The target was the gp53-like domain-containing protein from Megamonas funiformis, possibly a single domain of it.

Target sequence: FPIVQFIQWGITSDGKKGVSFPIVFKNVHALTMGNLNNTSWSPHFRDVTTTGFKATVEGTGYSYHGYWIAIGK

Starting antibody Fv, numbered sequentially along each chain: VH: EVQLQQSGAELVKPGASVKLSCKASGYTFTDDIIHWVKQRPGRGLEWIGRIDPEYDEIKYNLKFKSKATLTVDKPSSTAYMQLSSLTSEDSAVYYCARDYGGLGPGMHYWGQGTTLTVSS VL: QAVVTQESALTTSPGETVTLTCRSSTGAITTSHYVNWVQEKPRHLFTGLIGGTSKRIPGVPARFSGSLIGNKAALTITGAQTEDEAIYFCALITPTTSVFGGGTKLTVL

In silico complex, binder last:
């Protein structure tokens, strides 16, 4: 049987405290995040696991606010 | 209740160093950034720097980079600021302030301040 | 490096709406910045009002609001009260630094 990838998505107002995936992945292949208020402030993904991730503003410790998309199996 | 309790007033001589403390309570210490701020009479507020206790990431105002050193002690939930080579220009009230990320960036909750007097 | 400018003093009356502003020397304040508003009352009592430009801190009265107006950040007090007499600071927050304005002394007569 082919291996099927799936997409999960959401929003967080406090990425530093962490985001839990609705469904646990076996592997995370891609993760991206859009900034709701400022596209010039890049996300810094931290503690990426099969259960979730954290996101801060790159080069800082500020919490990241935005929409996220994760792809994996 | 009280979220940031700062150490007591200090009277020190020029050329010395001092270490000011800011004890956090009522939240998970490593969740939030701690800022340090200087206030002199008639001179408003100056931002000294901030520290992220989770990752030990620090940003300094360039004016204070050779003057101030920010550290944390995670077990005691305490932030520290050391000021070196003290002069009369360092006499001020110093504040720590909690930056709660869920409210966007900012100095949201303030300590009561520590008065430092540098006198010969 | 940025200089952040505020009105040095404003006078209002109880019940009136007053707007304090915060301007940067380096250009417009936009959504690429965050603005923090802080109140100082006598004996060095500092209270955060607004974080993230527009988010009211829990426990702050609903009459306080933060926004962007034109090229400036603004703190609006809708229906000022006598206890709102204080000094108000804005801080411009960026990924690398924070810069305070000079503060606005608000008098409520």
């Amino acid at each position: 049987f082919p291996i099927v990838q799936f997409i999960q998505w959401g929003i967080t107002s406090d990425g530093k405290k962490g985001v839990s995936f609705p469904i646990v992945f076996k592997n995370v292949h891609a993760l991206t995040m859009g900034n709701l208020n400022n596209t010039s402030w890049s996300p810094h993904f931290r503690d990426v696991t099969t259960t979730g991730f954290k996101a801060t503003v790159e080069g800082t410790g500020y919490s990241y606010h935005g929409y996220w998309i994760a792809i994996g199996k | 209740e009280v979220q940031l309790q700062q150490s007591g007033a200090e009277l020190v001589k020029p050329g010395a160093s001092v270490k000011l403390s800011c004890k956090a309570s009522g939240y998970t210490f490593t969740d939030d950034i701690i800022h340090w701020v200087k206030q002199r009479p008639g001179r408003g507020l100056e931002w000294i720097g901030r520290i992220d206790p989770e990752y030990d990431e620090i940003k300094y105002n360039l004016k204070f980079k050779s003057k101030a050193t920010l550290t944390v002690d995670k077990p005691s939930s305490t932030a520290y600021m050391q000021l070196s080579s003290l002069t009369s220009e360092d006499s001020a009230v110093y504040y720590c302030a909690r930056d709660y990320g869920g409210l966007g960036p900012g100095m949201h909750y303030w300590g009561q301040g520590t008065t430092l007097t540098v006198s010969s | 490096q940025a200089v952040v400018t505020q009105e040095s003093a404003l006078t209002t009356s109880p019940g009136e709406t007053v707007t304090l502003t915060c301007r940067s020397s380096t250009g417009a304040i936009t959504t690429s910045h965050y603005v923090n508003w802080v109140q100082e009352k006598p004996r060095h009592l500092f209270t955060g009002l607004i974080g993230g430009t527009s988010k009211r801190i829990p426990g702050v009265p609903a009459r306080f609001s933060g926004s962007l107006i034109g090229n400036k950040a603004a703190l609006t007090i809708t229906g000022a009260q006598t206890e709102d007499e204080a000094i108000y600071f804005c801080a411009l927050i960026t990924p690398t630094t924070s810069v305070f304005g000079g503060g606005t002394k608000l008098t409520v007569l």

All structures and binding outcomes described here were computed, and none was measured.

## Mutant 1: VH 50 and 102

Mutating VH arginine 50 to phenylalanine and VH glycine 102 to serine was predicted to be an improvement. Arg50 had only grazed target Thr60 and Tyr62, whereas Phe50 lay against both, suggesting that an aromatic ring suited this patch. Ser102 reached target Asp14, where glycine had made no stable contact. VH His35 also met Tyr62, and VH Asp32 and Glu54 formed salt bridges with target Lys17 and Lys16, respectively. Both mutations entered the parent sequence, their contributions unresolved.

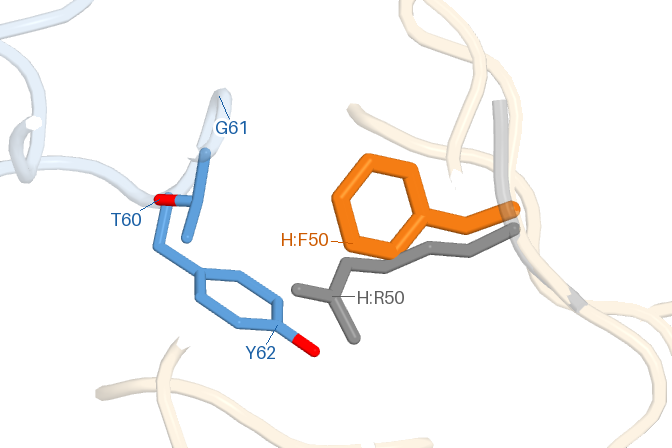
VH arginine 50 to phenylalanine beside target Thr60, Gly61 and Tyr62, with the old side chain gray, the new one orange and target residues blue. Throughout, dashed lines are the polar contacts of just the one model drawn; the text follows the consensus of the predictions, so the two can differ.

## Mutant 2: VL 32 and 93

VL serine 32 to methionine and VL isoleucine 93 to tyrosine, placed in the parent sequence, appeared unfavorable to predicted binding. Position 32 exchanged its backbone hydrogen bond to target Trp41 for one to Asn38 and leaned on Ser40. Tyr93 touched target Tyr62 as isoleucine had, so its bulk added no new partner. VH Glu54 lost its salt bridge to Lys16. Neither mutation was kept.

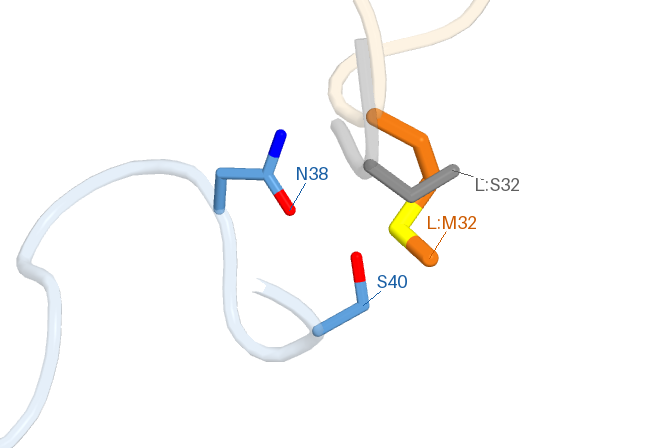
VL serine 32 to methionine, with target Asn38 and Ser40.

## Mutant 3: VH 33 and 101

With VH isoleucine 33 changed to proline and VH glycine 101 to asparagine, the modelled grip on the target was looser. Isoleucine had rested on target Gly61 and Tyr62, which proline only brushed. Position 101 traded a backbone hydrogen bond to target His65 for a side-chain bond to the Ser63 backbone. Some contacts formed nearby, but the VH Asp32 and Glu54 salt bridges and the Ser102 contact disappeared. Adding proline and removing glycine may have constrained the loops, and both mutations were dropped.

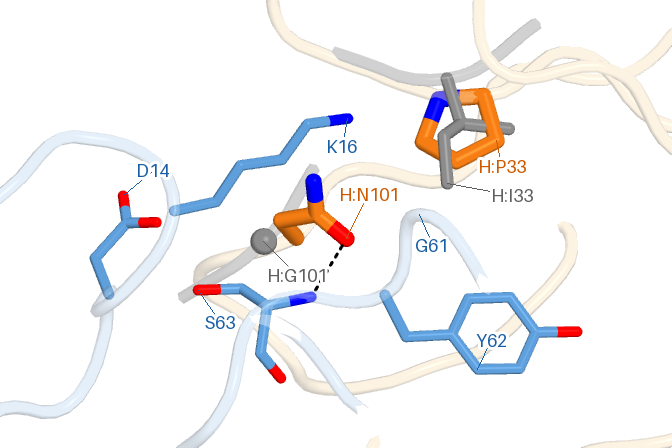
VH glycine 101 to asparagine and isoleucine 33 to proline, with target Asp14, Lys16, Gly61, Tyr62 and Ser63.

## Mutant 4: VH 50 and 55

For the mutant combining VH phenylalanine 50 to glutamate with VH tyrosine 55 to aspartate, predicted affinity fell. The complex could not be modelled reliably, leaving the new contacts unknown. Replacing the rings that had covered target Thr60, Tyr62 and Arg46 plausibly removed useful packing and crowded more negative charge into an already acidic CDR-H2. The parent sequence was retained.

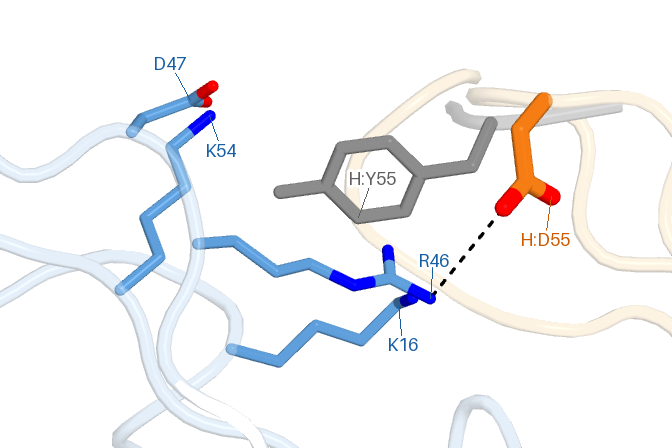
VH tyrosine 55 to aspartate, with target Lys16, Arg46, Asp47 and Lys54.

## Mutant 5: VH 32 and 100

As far as computed binding went, VH aspartate 32 to tyrosine with VH tyrosine 100 to histidine was neutral. Tyr32 replaced the salt bridge to target Lys17 with a hydrogen bond and packing, while His100 lost tyrosine's faint contact with that lysine. VH Ser102 gained target Ser13, and the Glu54 bridge to Lys16 lapsed. A negative charge at position 32 thus seemed dispensable. Neither mutation was adopted.

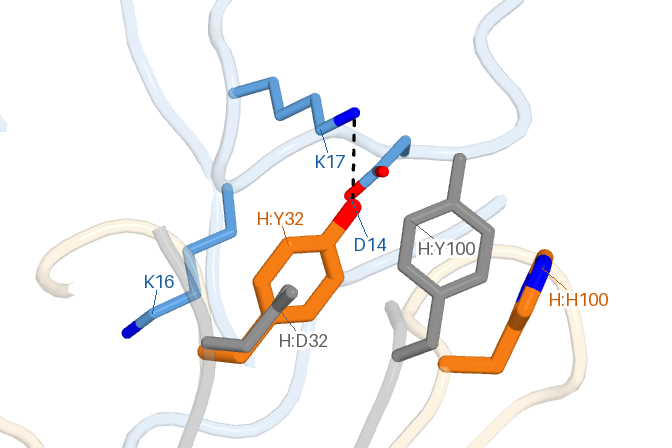
VH aspartate 32 to tyrosine and tyrosine 100 to histidine, with target Asp14, Lys16 and Lys17.

## Mutant 6: VH 102 and VL 32

VH serine 102 to threonine together with VL serine 32 to asparagine was likely a wash in predicted binding. Thr102 hydrogen-bonded to target Asp14, which serine had simply touched. Asn32 kept the backbone bond to target Trp41 and added bonds to Ser40. These may have done little more than replace bonds to water, and the parent sequence stood.

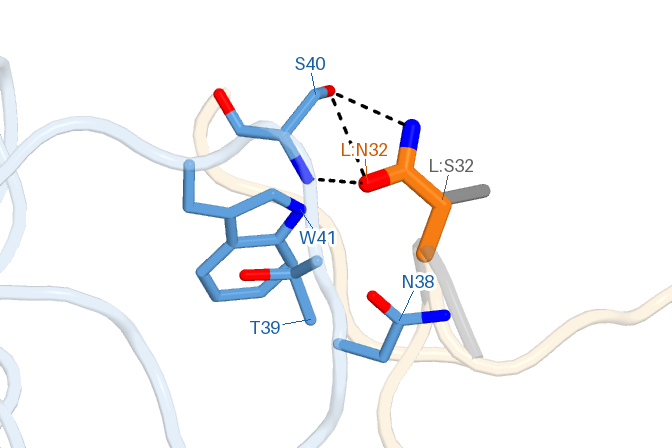
VL serine 32 to asparagine, with target Asn38, Thr39, Ser40 and Trp41.

## Mutant 7: VL 32 and 95

Introducing VL serine 32 to leucine and VL proline 95 to isoleucine seemed inconsequential for modelled binding. The backbone hydrogen bond at position 32 moved from target Trp41 to Asn38. Ile95 preserved proline's contact with Trp41 and also reached target Thr60. Because the same bond switch occurred in mutant 2, the setback there may have owed more to VL Tyr93. Both mutations were set aside.

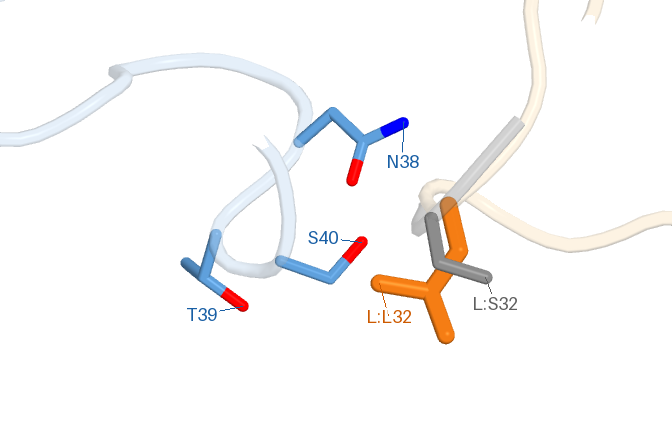
VL serine 32 to leucine, with target Asn38, Thr39 and Ser40.

## Mutant 8: VH 33 and 55

The mutant carrying VH isoleucine 33 to valine and VH tyrosine 55 to phenylalanine had a tighter predicted grip. Valine maintained the contacts with target Gly61 and Tyr62, while Phe55 extended tyrosine's contact with Arg46 to Lys16 and Thr56. VH Asp31 gained a backbone hydrogen bond to Lys16, and VH Asp52 and Glu57 met Gly61 and Gly59, respectively. The smaller side chains may have let the loops settle closer, outweighing the loss of the VH Asp32 and Glu54 salt bridges. This mutant became the parent sequence.

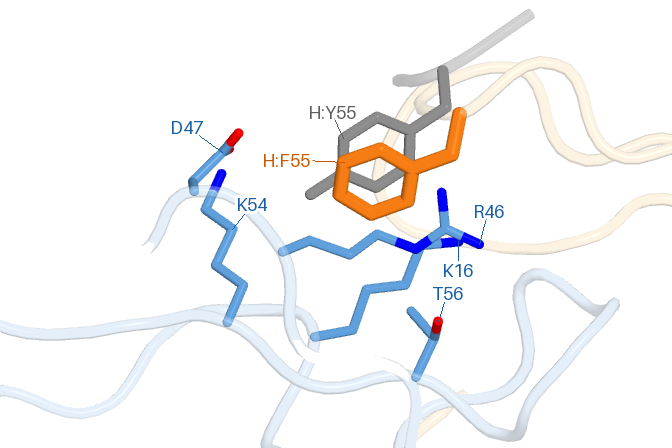
VH tyrosine 55 to phenylalanine, with target Lys16, Arg46, Asp47, Lys54 and Thr56.

## Mutant 9: VH 33 and VL 32

After VH valine 33 to methionine and VL serine 32 to tyrosine, computed affinity fell below that of the parent sequence. Met33 still contacted target Gly61 and Tyr62, but VH Asp31 no longer lay against Lys17. Tyr32 rested on target Thr39 and gave up the backbone bond to Trp41. Either larger side chain could have disturbed the fit, and neither was kept.

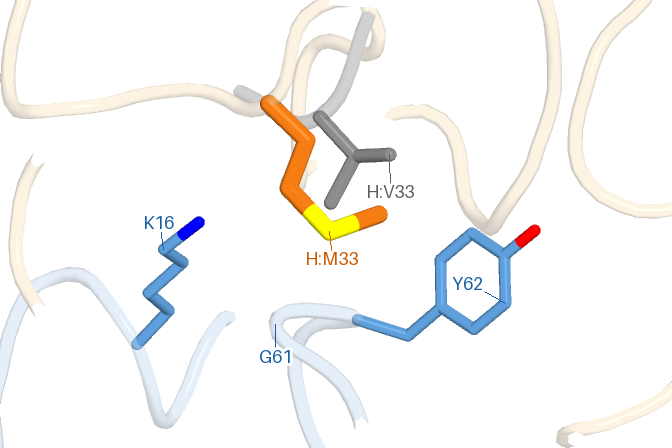
VH valine 33 to methionine, with target Lys16, Gly61 and Tyr62.

## Mutant 10: VH 31 and VL 31

For target binding, VH aspartate 31 to glutamate with VL threonine 31 to asparagine was predicted to be neutral. Glu31 reproduced aspartate's backbone bond to target Lys16 and its contact with Lys17, as suited a conservative exchange. Asn31 left target Asn38 and only skimmed Asn37 and Thr39, at no evident cost. The parent sequence was unchanged.

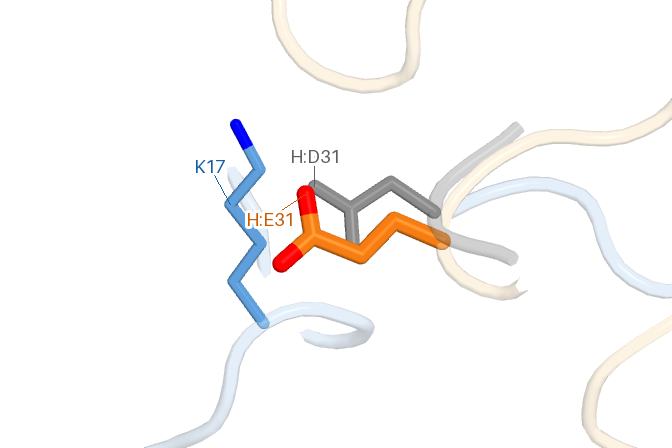
VH aspartate 31 to glutamate, with target Lys17.

## Mutant 11: VH 55 and VL 31

Reverting VH phenylalanine 55 to tyrosine alongside VL threonine 31 to asparagine was expected to be a wash. Tyr55 kept the contacts with target Lys16, Arg46 and Thr56 and added a hydrogen bond to Asp47. Asn31 replaced threonine's packing against target Asn38 with a backbone hydrogen bond. Either ring apparently served at position 55, hinting that Val33 had mattered more in mutant 8. Neither mutation was carried forward.

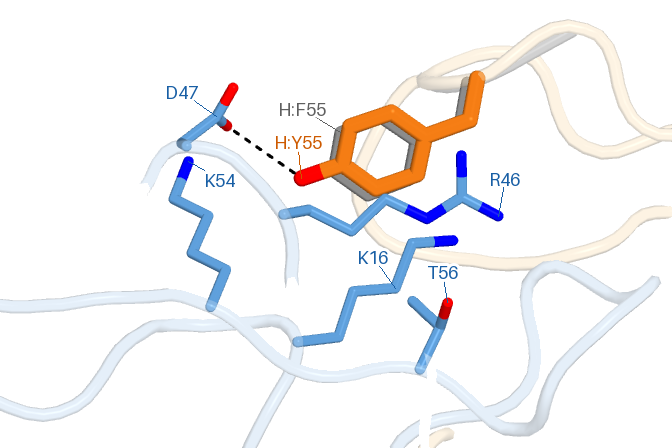
VH phenylalanine 55 to tyrosine, with target Lys16, Arg46, Asp47, Lys54 and Thr56.

## Mutant 12: VH 31 and 32

In the parent sequence, VH aspartate 31 to glutamate plus VH aspartate 32 to glycine seemed unfavorable to computed binding. Glu31 stayed against target Lys17 but lost the backbone bond to Lys16, and VH Asp99 lost contact with target Tyr62. Gly32, like aspartate, scarcely reached Lys16. Since Glu31 had been tolerated in mutant 10, glycine was the likelier cause, perhaps by loosening CDR-H1. The pair was discarded.

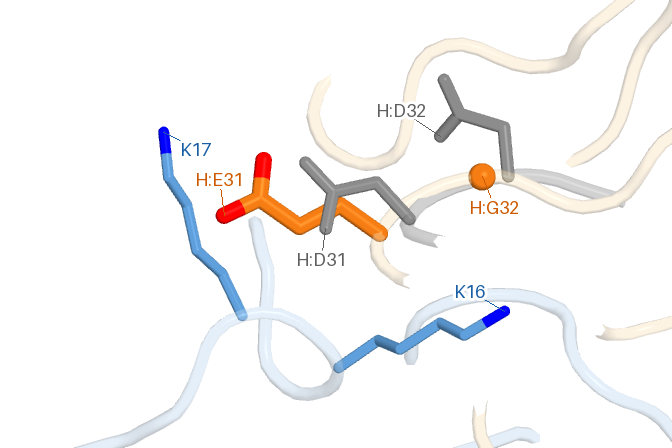
VH aspartate 31 to glutamate and aspartate 32 to glycine, with target Lys16 and Lys17.

## Mutant 13: VH 59 and VL 93

VH lysine 59 to tyrosine and VL isoleucine 93 to methionine gave a looser modelled grip. Tyr59 preserved lysine's hydrogen bond to the target Gly59 backbone. Met93, however, made only glancing contact with target Trp41 and Tyr62, where isoleucine had sat against Tyr62. Weaker packing may have outweighed new polar contacts from VH Thr30, Asp31 and His35. The parent sequence was retained.

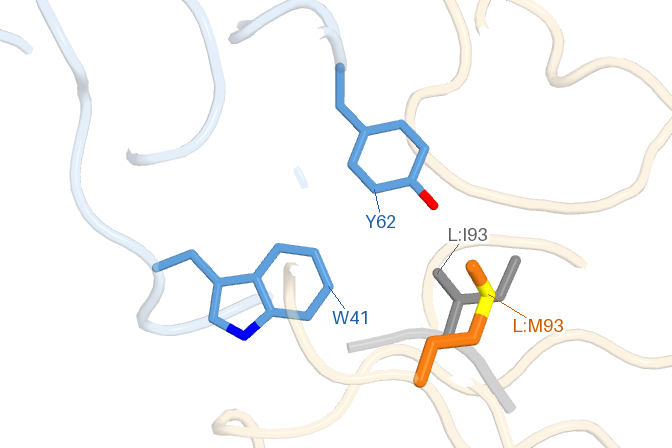
VL isoleucine 93 to methionine, with target Trp41 and Tyr62.

## Mutant 14: VH 30 and 32

With VH threonine 30 to glutamate and VH aspartate 32 to arginine, predicted affinity rose. Glu30 remained as marginal to target Lys16 as threonine had been. Position 32, previously also at the fringe of Lys16, now formed a salt bridge with target Asp14. The length and positive charge of arginine offered the likeliest explanation, although it was not tested alone. Both mutations joined the parent sequence.

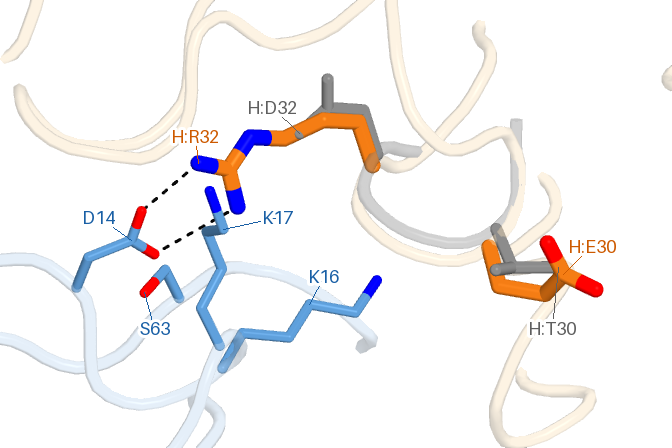
VH aspartate 32 to arginine and threonine 30 to glutamate, with target Asp14, Lys16, Lys17 and Ser63.

## Mutant 15: VH 33 and VL 32

As far as predicted binding went, VH valine 33 to glutamine with VL serine 32 to threonine was strongly detrimental. Gln33 hydrogen-bonded to the target Thr60 backbone but abandoned valine's packing against Gly61 and Tyr62. VH Phe50, Asp52 and Glu57 lost contact with Tyr62, Gly61 and Gly59, respectively, although VH Asp31 gained a salt bridge to Lys17. Thr32 kept the backbone bond to target Trp41, so the longer, polar glutamine was the more probable source of disruption. Neither mutation was kept.

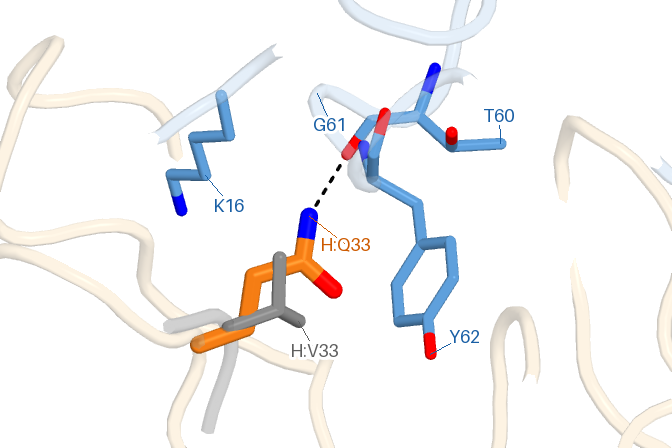
VH valine 33 to glutamine, with target Lys16, Thr60, Gly61 and Tyr62.

## Final design and target preferences

Mutant 14 was the best overall, with a confidently modelled interface and far better predicted binding than the starting antibody. It differed from the start at VH Glu30, Arg32, Val33, Phe50, Phe55 and Ser102, with VL unchanged.

Final sequence: VH: EVQLQQSGAELVKPGASVKLSCKASGYTFEDRVIHWVKQRPGRGLEWIGFIDPEFDEIKYNLKFKSKATLTVDKPSSTAYMQLSSLTSEDSAVYYCARDYGSLGPGMHYWGQGTTLTVSS VL: QAVVTQESALTTSPGETVTLTCRSSTGAITTSHYVNWVQEKPRHLFTGLIGGTSKRIPGVPARFSGSLIGNKAALTITGAQTEDEAIYFCALITPTTSVFGGGTKLTVL

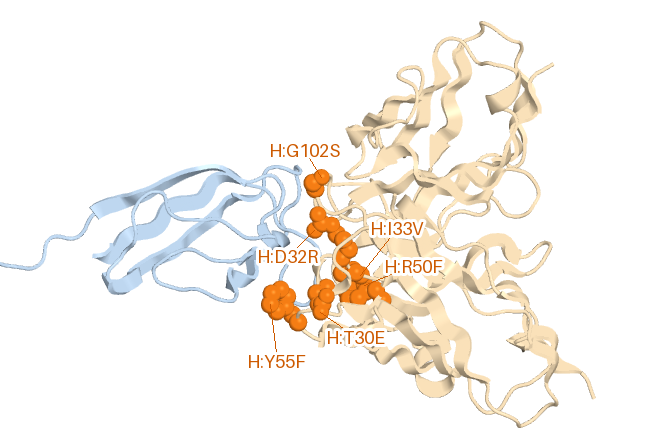
The final complex, with the target pale blue, the antibody pale orange and side chains that differ from the start as orange spheres.

The predictions favored close packing around the target loop from Gly59 to Tyr62. Tyr62 was enclosed by VH Val33, His35, Phe50, Asp99 and Pro105 and by VL Ile93. The preferred side chains were small, branched and nonpolar at VH 33, aromatic at VH 50 and isoleucine at VL 93. Phenylalanine or tyrosine at VH 55 covered target Lys16, Arg46 and Thr56.

Around this core, the favored design paired VH Arg32 with target Asp14, Asp52 with Lys16, Glu54 with Lys54 and Glu57 with Arg46. VL Tyr34 and Pro95 lay against target Trp41, while VL 31 and 32 tolerated some substitution. Extra hydrogen bonds brought no predicted gain in mutants 6 and 11.

Bearing in mind that mutations were always tested in pairs, the predictions argued against proline, methionine or glutamine at VH 33, tyrosine or methionine at VL 93, glycine at VH 32, and acidic replacements for the rings at VH 50 and 55.